An isoleucine on a loop of the target, a bacterial aminoglycoside phosphotransferase domain-containing protein, formed the landmark of this site: the first and second helices of an 81-residue minibinder both rested against it. All structures and outcomes described here were computed, and no affinity was measured.

Target sequence: MEETLVQNARAYAAQHRLQLAERLGFGIHGIILVAADNTKAGRTAVKVHRSSEPYFRERASYERLCEARVTELLGFHVPQLIRVDDRLRVIEMTIVTRPFVLDFAGAWLDAPPHFPEEIWAEWEAEKQGQFEHRWPKVQAVLGALEELDIHMVDVSPSNIAFLD

Starting binder sequence: SQFYILVEWLIQKILRYLEENGDYELAAAVFENWDEFADGDEIDDHIEFLEKLLRMIKGVDNERLKEQIEIIIEFMKEQRR

Predicted starting complex, target first:
């Protein structure tokens, strides 16, 4: 439930002396809140995951990007991992501005996910329709992630965002 | 389960469709059903969830969406062997 997610965010914030602020997102994976360090001017994003499997996929994705020193992919900013809490299922990361690529809870690691071919065809048609003339650039960004064995499935204009 | 992410893709697609078509009450019910499922990790749990989802949206006027759920259910049953 959303109340449990907020409770975990508050526990995390208390532990790290953060003040929680506005909600940035809410969906099938959890909730994202802005957090501010009381001793610093900086603001971060605190994502609380509803369940363990998407949490560990996203944590591992950010750790892999961090180890590869990836701050951007083809000009798209990548949030930088600050801290994680496995018990609370919290990932804290930097806030980025457009253009960006983010939200790796919908990514599969080390191999492409095992989908029926007809479902992959529907997925591609959907993404081509969503991104239109921008789809080739999105495909290039996805290719760069795949070189790190990060296979995004949750691909949308909110997760791979262009400068407008 | 290796199939968890396929279920996630499908549920997001369904929620988007329902919300875009103003089916907010059904979208909320689908989301609540997902929230109850969230820790299911066996292939049989996924099949059971998808079969319930198909029943919940039976009255929705989108045959392609229902067909996609059925394809995924059959795919998972074949993997179960």
């Amino acid at each position: 439930m959303e109340e449990t997610l907020v409770q975990n965010a508050r526990a995390y914030a208390a532990q790290h002396r953060l003040q929680l602020a506005e909600r940035l997102g809410f969906g099938i994976h959890g909730i994202i809140l802005v957090a501010a360090d009381n001793t610093k001017a900086g603001r971060t994003a605190v994502k609380v995951h509803r369940s363990s499997e998407p949490y560990f996929r996203e944590r591992a994705s950010y750790e892999r990007l961090c180890e590869a020193r990836v701050t951007e992919l083809l000009g798209f900013h990548v949030p930088q991992l600050i801290r994680v809490d496995d018990r609370l299922r919290v990932i804290e990361m930097t806030i980025v501005t457009r253009p960006f690529v983010l939200d790796f809870a919908g990514a599969w690691l080390d191999a492409p996910p095992h989908f029926p071919e007809e479902i992959w065809a529907e997925w591609e048609a959907e993404k081509q329709g969503q991104f239109e003339h921008r789809w080739p650039k999105v495909q290039a960004v996805l290719g760069a992630l795949e070189e790190l064995d990060i296979h995004m499935v949750d691909v949308s204009p909110s997760n791979i965002a262009f400068l407008d | 389960s290796q199939f968890y992410i396929l279920v996630e893709w499908l549920i997001q697609k369904i929620l988007r469709y329902l919300e875009e078509n103003g089916d907010y009450e059904l979208a909320a019910a689908v989301f609540e059903n997902w929230d109850e499922f969230a820790d299911g990790d066996e292939i049989d749990d996924h099949i059971e969830f998808l079969e319930k989802l198909l029943r919940m949206i039976k009255g929705v006027d989108n045959e392609r969406l229902k067909e996609q759920i059925e394809i995924i259910i059959e795919f998972m049953k074949e993997q179960r062997r």

That isoleucine was Ile28. The binder's first helix also reached a nonpolar surface formed by target Trp108, Phe115, Ile119, Trp123 and Val153, and made salt bridges to target Arg57 and Glu126. The second helix lay against target Phe26 and Arg50, while the fourth followed the target from His114 to Glu122. Each trial was made on the running best, initially this starting design, and compared with it.

## Trial 1: Serine in the second helix

For the D35S variant, the predicted verdict was an equivalent binder. Binder Asp35 had formed a salt bridge with target Arg50 and rested on target Met1, hydrogen bonding to its backbone. The shorter, neutral serine only grazed these residues, which suggested that the aspartate's contacts brought little net benefit. The starting design remained the running best.

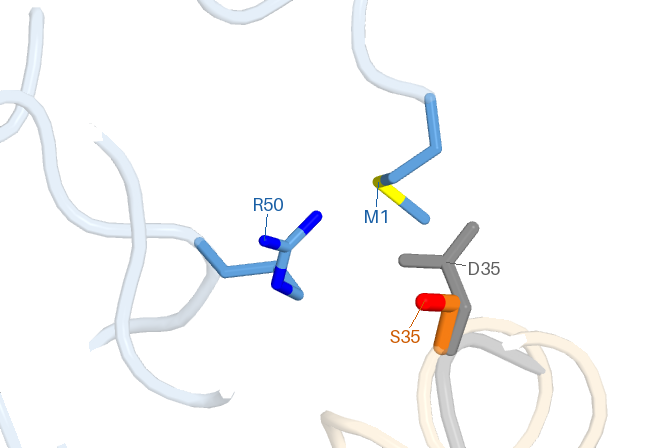
D35S is shown with the old side chain in gray, the new one in orange, and target Met1 and Arg50 in blue. Only one of the repeated predictions is pictured each time, with dashes for its possible hydrogen bonds; the description keeps to bonds found in a majority of the models.

## Trial 2: Smaller side chains at positions 8 and 75

The modelled interaction between the target and the E8D, F75I variant suffered severely. In the first helix, binder Glu8 had lain against target Ile28 and His29, with a hydrogen bond to His29 and a salt bridge to Arg57. In the fourth, binder Phe75 had covered target His114 and Pro116. The variant could not be placed reliably on the target, so its contacts were unknown. Aspartate may have lacked the necessary reach, or isoleucine the breadth of the ring, but their effects could not be separated. Neither was kept.

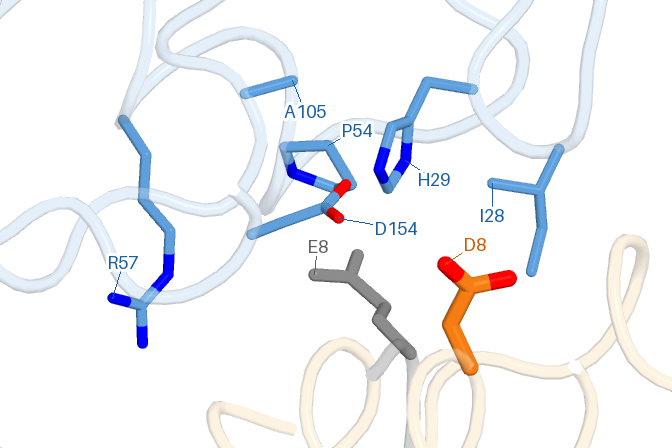
The E8D substitution is shown with target Ile28, His29, Arg57 and their neighbours.

## Trial 3: Leucines at positions 5 and 68

Together, I5L and Q68L appeared highly beneficial to predicted binding. Binder Ile5, in the first helix, had touched target Arg57, Gly106, Ala107, Trp108, Phe115 and Val153; in this model leucine retained Arg57, Gly106 and Trp108. In the fourth helix, binder Leu68 stayed against target Glu122 but gave up glutamine's hydrogen bond to it and the contact with target Ile119.

Nearby, binder Trp9 and Lys13 settled against target Glu122, and Trp9 gained a hydrogen bond to target Glu126, while binder Ile71 left target Pro116. Leucine suits a helix better than the beta-branched isoleucine, and the pair may have seated the first helix more favorably, although neither substitution could be credited alone. Both entered the running best.

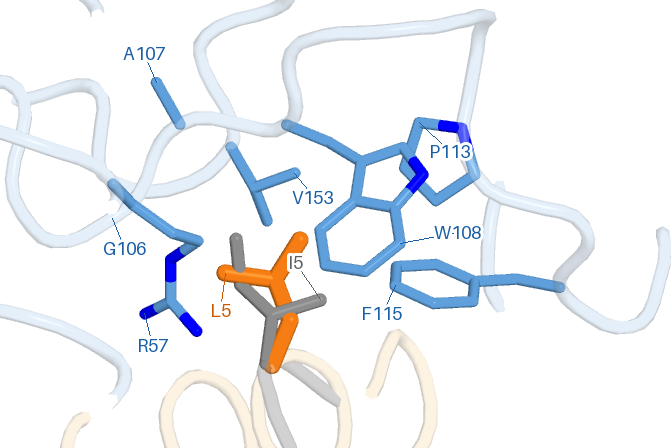
I5L is shown among target Arg57, Gly106, Trp108, Phe115 and Val153.

## Trial 4: Valine at position 38

The A38V variant was computed to be an equivalent binder. Alanine in the binder's second helix had leaned on target Arg50, and valine did the same. Its extra methyl groups were accommodated but found no new partner, and alanine was retained.

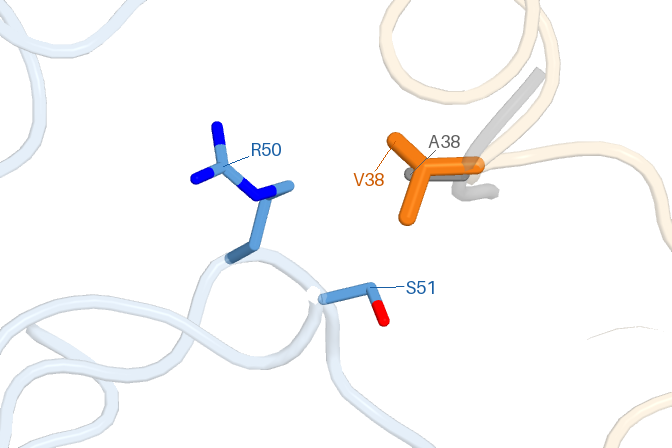
A38V is shown beside target Arg50 and Ser51.

## Trial 5: Aspartate near the amino terminus

With Q2D, the predicted interaction was essentially unaffected. In the running best, binder Gln2 touched target Trp108 and His114 and hydrogen bonded to the His114 backbone. Aspartate preserved this arrangement and also met target Pro113. A shorter, charged side chain apparently served equally well at the start of the first helix, but it was not adopted.

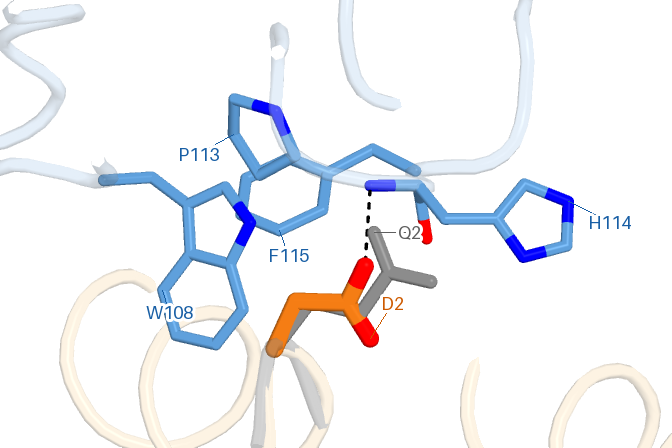
Q2D is shown with target Trp108, Pro113, His114 and Phe115.

## Trial 6: The aromatic pair of the second helix

The combination of F31W and W34M appeared inconsequential for modelled binding. Like the phenylalanine before it, binder Trp31 covered target Phe26, Gly27 and Ile28, but it lost Arg50. Binder Met34 kept target Ile28 and picked up Arg50, while forfeiting tryptophan's hydrogen bond to the Ile28 backbone. Continued nonpolar cover may have mattered more than the particular side chains supplying it. The running best was unchanged.

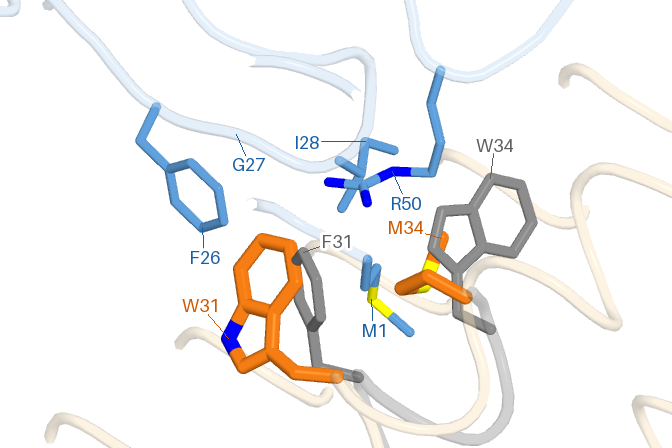
F31W and W34M are shown with target Met1, Phe26, Gly27, Ile28 and Arg50.

## Trial 7: Histidine at position 4

For Y4H, the predicted verdict was an improved binder. Binder Tyr4, in the first helix, had rested on target Glu53 and Pro54 and hydrogen bonded to Ser51. Histidine kept the packing without that bond. The backbone of binder Ala38 now bonded to target Ser51, and binder Asp39 gained a salt bridge to target Arg89, although binder Glu8 lost its packing against target His29. The smaller ring may have let the end of the second helix and the following loop approach the target. Y4H joined I5L and Q68L in the running best.

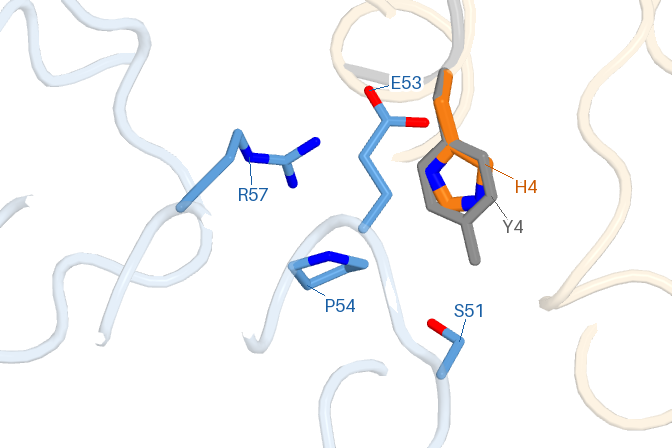
Y4H is shown beside target Ser51, Glu53, Pro54 and Arg57.

## Trial 8: A longer acid in the loop

The computed interaction between the target and the D39E variant was about the same. Binder Asp39 had touched target Ser51, hydrogen bonded to the Ser52 backbone and paired with Arg89. Glutamate lost the backbone bond but kept the rest, so the conserved charge may have been sufficient. Aspartate stayed in place.

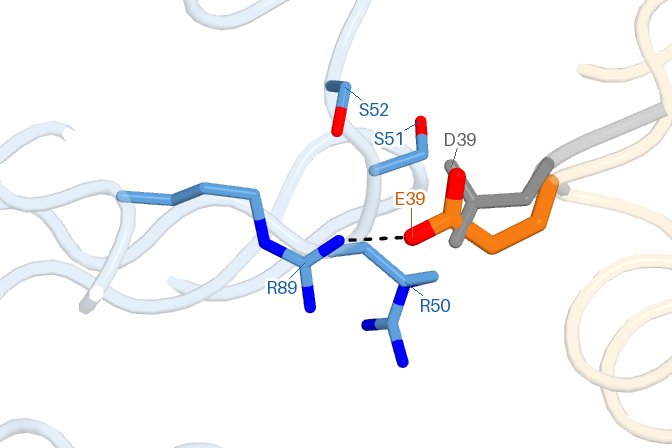
D39E is shown with target Arg50, Ser51, Ser52 and Arg89.

## Trial 9: Lysine in the first helix

L6K appeared detrimental to predicted binding. Binder Leu6 had made a nonpolar contact with target Phe115. Lysine still touched that ring and added a hydrogen bond to the backbone of target His114, and binder Ile71 regained target Pro116. However, binder Leu5 parted from target Arg57, and binder Trp9 lost its hydrogen bond to target Glu126. A charge beside a nonpolar surface is costly to strip of water, and accommodating it may have disturbed the helix's other contacts. The substitution was discarded.

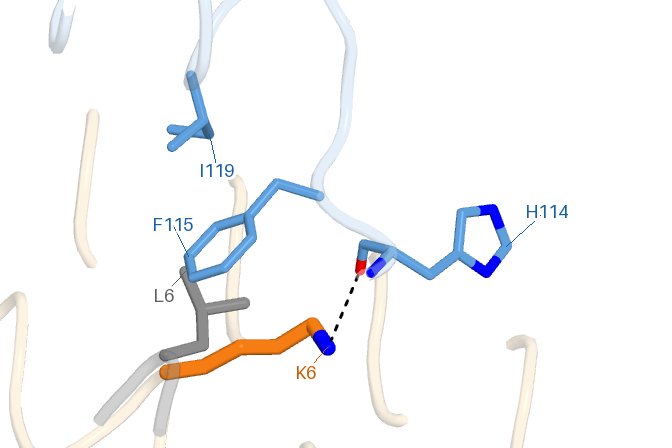
L6K is shown beside target His114, Phe115 and Ile119.

## Trial 10: Aspartate at position 6, proline at 35

The variant carrying L6D and D35P was predicted to be a greatly impaired binder. Binder Asp6 lay against target Trp108 and Pro113 instead of Phe115. Binder Pro35 touched target Arg50 without the former salt bridge or the bond to target Met1. The whole binder shifted: its His4 moved onto target Trp108 and His114, while its Gln2 lost the Trp108 contact and the bond to the His114 backbone.

A penalty for charge at position 6 would agree with L6K, and D35S had suggested that the contacts of binder Asp35 were dispensable. Proline can distort a helix, however, so either substitution could have contributed. Both were dropped.

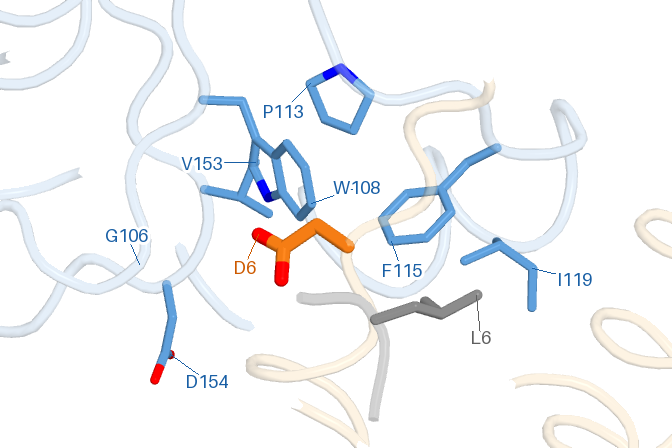
L6D is shown among target residues including Trp108, Pro113, Phe115 and Ile119.

## Trial 11: A shorter amide at position 12

The modelled interaction was largely unaffected by Q12N. Binder Gln12, in the first helix, had lain against target Ile28 and hydrogen bonded to target Asp154. Asparagine kept only the Ile28 contact. Meanwhile, binder Glu8 regained its packing on target His29, and binder Arg16 was no longer close to the like charge of target Lys127. These changes may have offset the missing bond. Glutamine was retained.

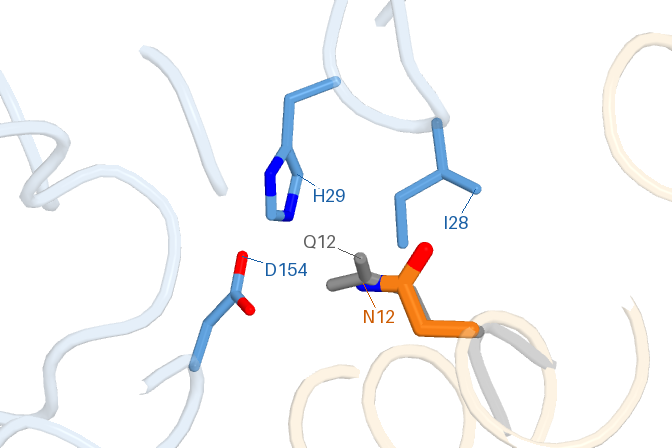
Q12N is shown with target Ile28, His29 and Asp154.

## Trial 12: Glutamate at position 2

Q2E appeared inconsequential for computed binding. Glutamate, nearly identical in shape to the binder's glutamine, reproduced its contacts with target Trp108 and His114, including the backbone hydrogen bond. As with Q2D, negative charge seemed to be tolerated here, and the running best stood.

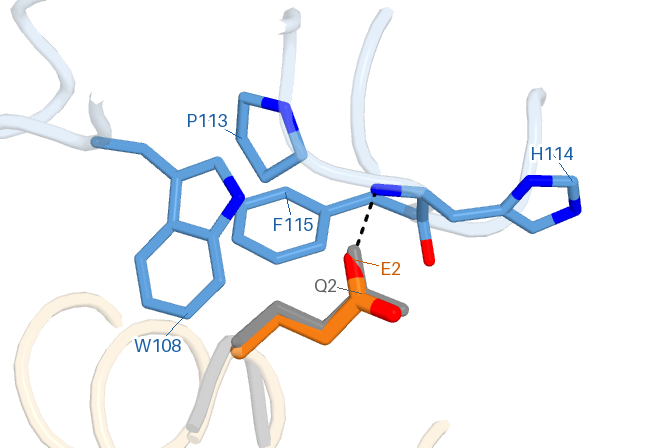
Q2E is shown beside target Trp108, Pro113, His114 and Phe115.

## Trial 13: Loop positions 39 and 41

For D39E with D41T, the prediction was an equivalent binder. This time binder Glu39 kept all of aspartate's contacts, with target Ser51, the Ser52 backbone and Arg89. Binder Asp41 had lacked a steady partner, and threonine merely brushed target Glu53. Since glutamate fared alike with and without the Ser52 bond, that bond probably counted for little. Neither substitution was carried forward.

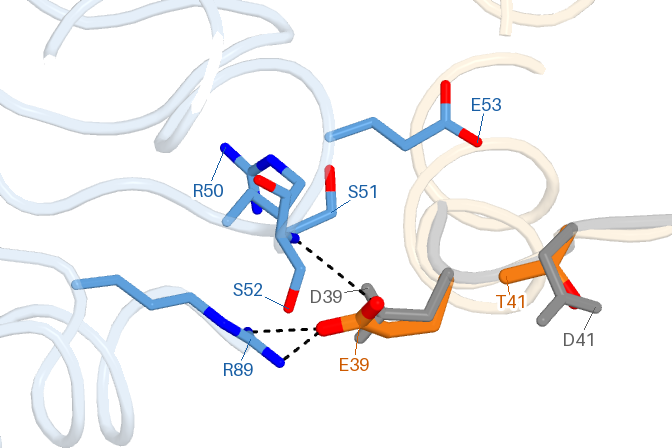
D39E and D41T are shown with target Ser51, Ser52, Glu53 and Arg89.

## Trial 14: Glutamines of the first helix

The predicted interaction changed little when Q2E and Q12N were combined. Binder Glu2 maintained glutamine's hold on target Trp108 and His114, while binder Asn12 stayed on target Ile28 without bonding to Asp154. Binder Glu8 again settled against target His29. Each substitution thus behaved much as it had alone, and the pair was not kept.

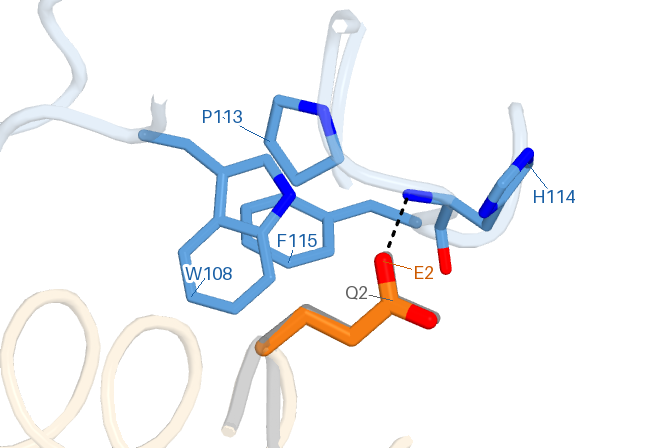
Q2E is shown near target Trp108 and the stretch from Pro113 to Phe115.

## Trial 15: Valine at position 11

I11V appeared to make little difference to modelled binding. Binder Ile11, in the first helix, had rested on target Ile28, which the shorter valine scarcely reached. Other binder side chains also covered Ile28, perhaps making this contact redundant. Isoleucine remained.

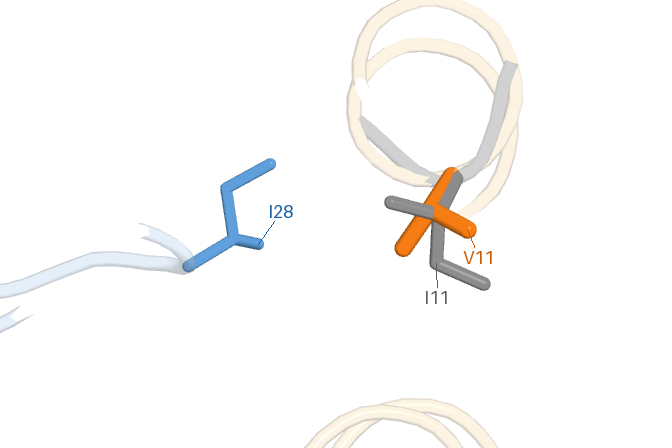
I11V is shown beside target Ile28.

## Trial 16: Aspartates in the loops

The computed verdict on D23M with D41T was an equivalent binder. Neither of these binder aspartates had engaged the target steadily. Methionine likewise found no lasting partner, and threonine made only a glancing contact with target Glu53. Both positions seemed too peripheral for the loss of charge to matter, and the running best was retained.

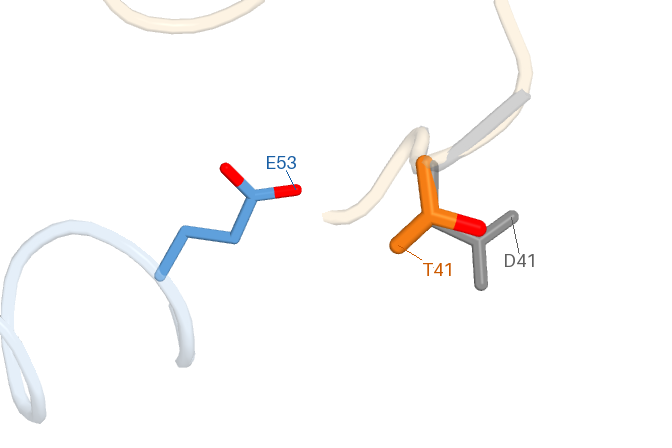
D41T is shown with target Glu53.

## Trial 17: Methionine at position 31

The interaction between the target and the F31M variant was predicted to be practically unaffected. Methionine in the binder's second helix covered target Phe26, Gly27 and Ile28 as phenylalanine had, though it missed Arg50. Together with the earlier tryptophan variant, this suggested that a sizeable nonpolar side chain sufficed, aromatic or otherwise. Phenylalanine was kept.

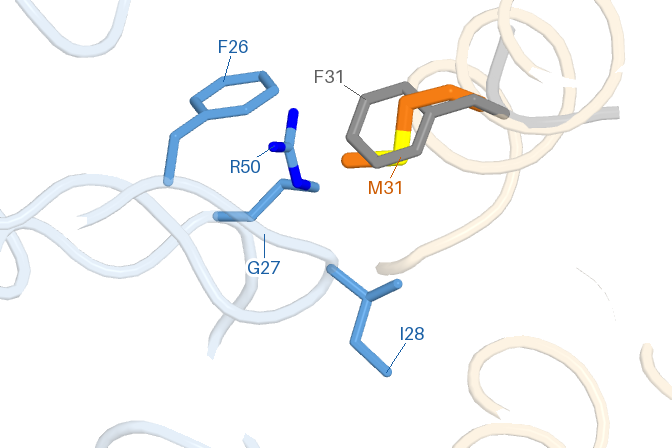
F31M is shown with target Phe26, Gly27, Ile28 and Arg50.

## Trial 18: Positions 2 and 44

Q2E with D44Y appeared inconsequential for predicted binding. Binder Glu2 kept glutamine's contacts, reached target Pro113 and made a further hydrogen bond to target His114. Position 44, in the binder's third helix, had no stable contact as either aspartate or tyrosine. Elsewhere, binder His4 lost target Pro54 and binder Leu5 lost target Arg57, possibly cancelling any gain. The substitutions were not adopted.

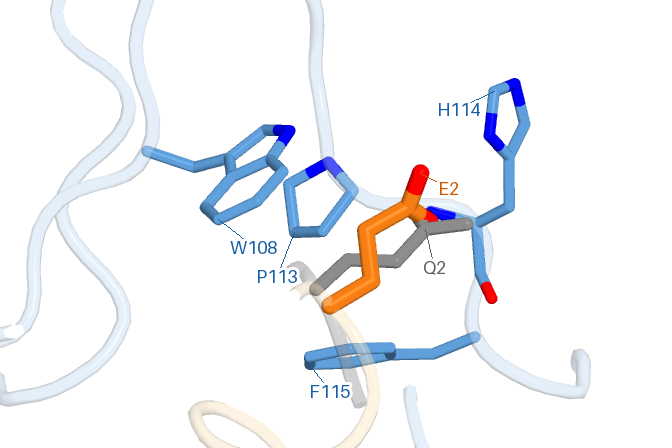
Q2E is shown among target Trp108, Pro113, His114 and Phe115.

## The resulting design

The best design overall carried Y4H, I5L and Q68L. It was predicted to bind far better than the starting design, and its interface was modelled with confidence.

Final binder sequence: SQFHLLVEWLIQKILRYLEENGDYELAAAVFENWDEFADGDEIDDHIEFLEKLLRMIKGVDNERLKELIEIIIEFMKEQRR

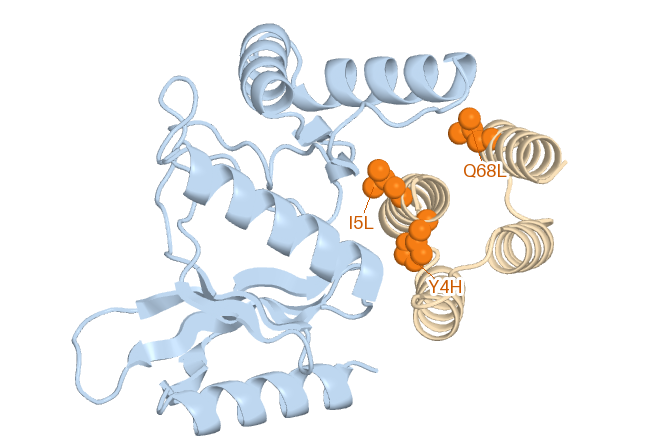
The whole final complex is shown with the target in pale blue, the binder in pale orange, and the side chains from Y4H, I5L and Q68L as orange spheres.

The predictions favored a first helix that presented nonpolar side chains, binder Leu5, Leu6 and Trp9, to the target surface around Trp108, Phe115 and Val153. Leucines at binder positions 5 and 68 were favored as a pair, and histidine was preferred to tyrosine at position 4. Around this core, binder Glu8 and Asp39 paired with target Arg57 and Arg89, respectively, while binder Lys13, Arg16 and Arg64 faced the target's acidic helix, although these basic residues and Trp9 were never varied.

The models allowed more freedom in covering target Ile28, where different large nonpolar side chains served at binder positions 31 and 34. They also accepted glutamine or either acid at position 2, either amide at 12, and either acid at 39. They argued against a charge at position 6, particularly aspartate combined with proline at 35, and against shortening binder Glu8 and Phe75 together.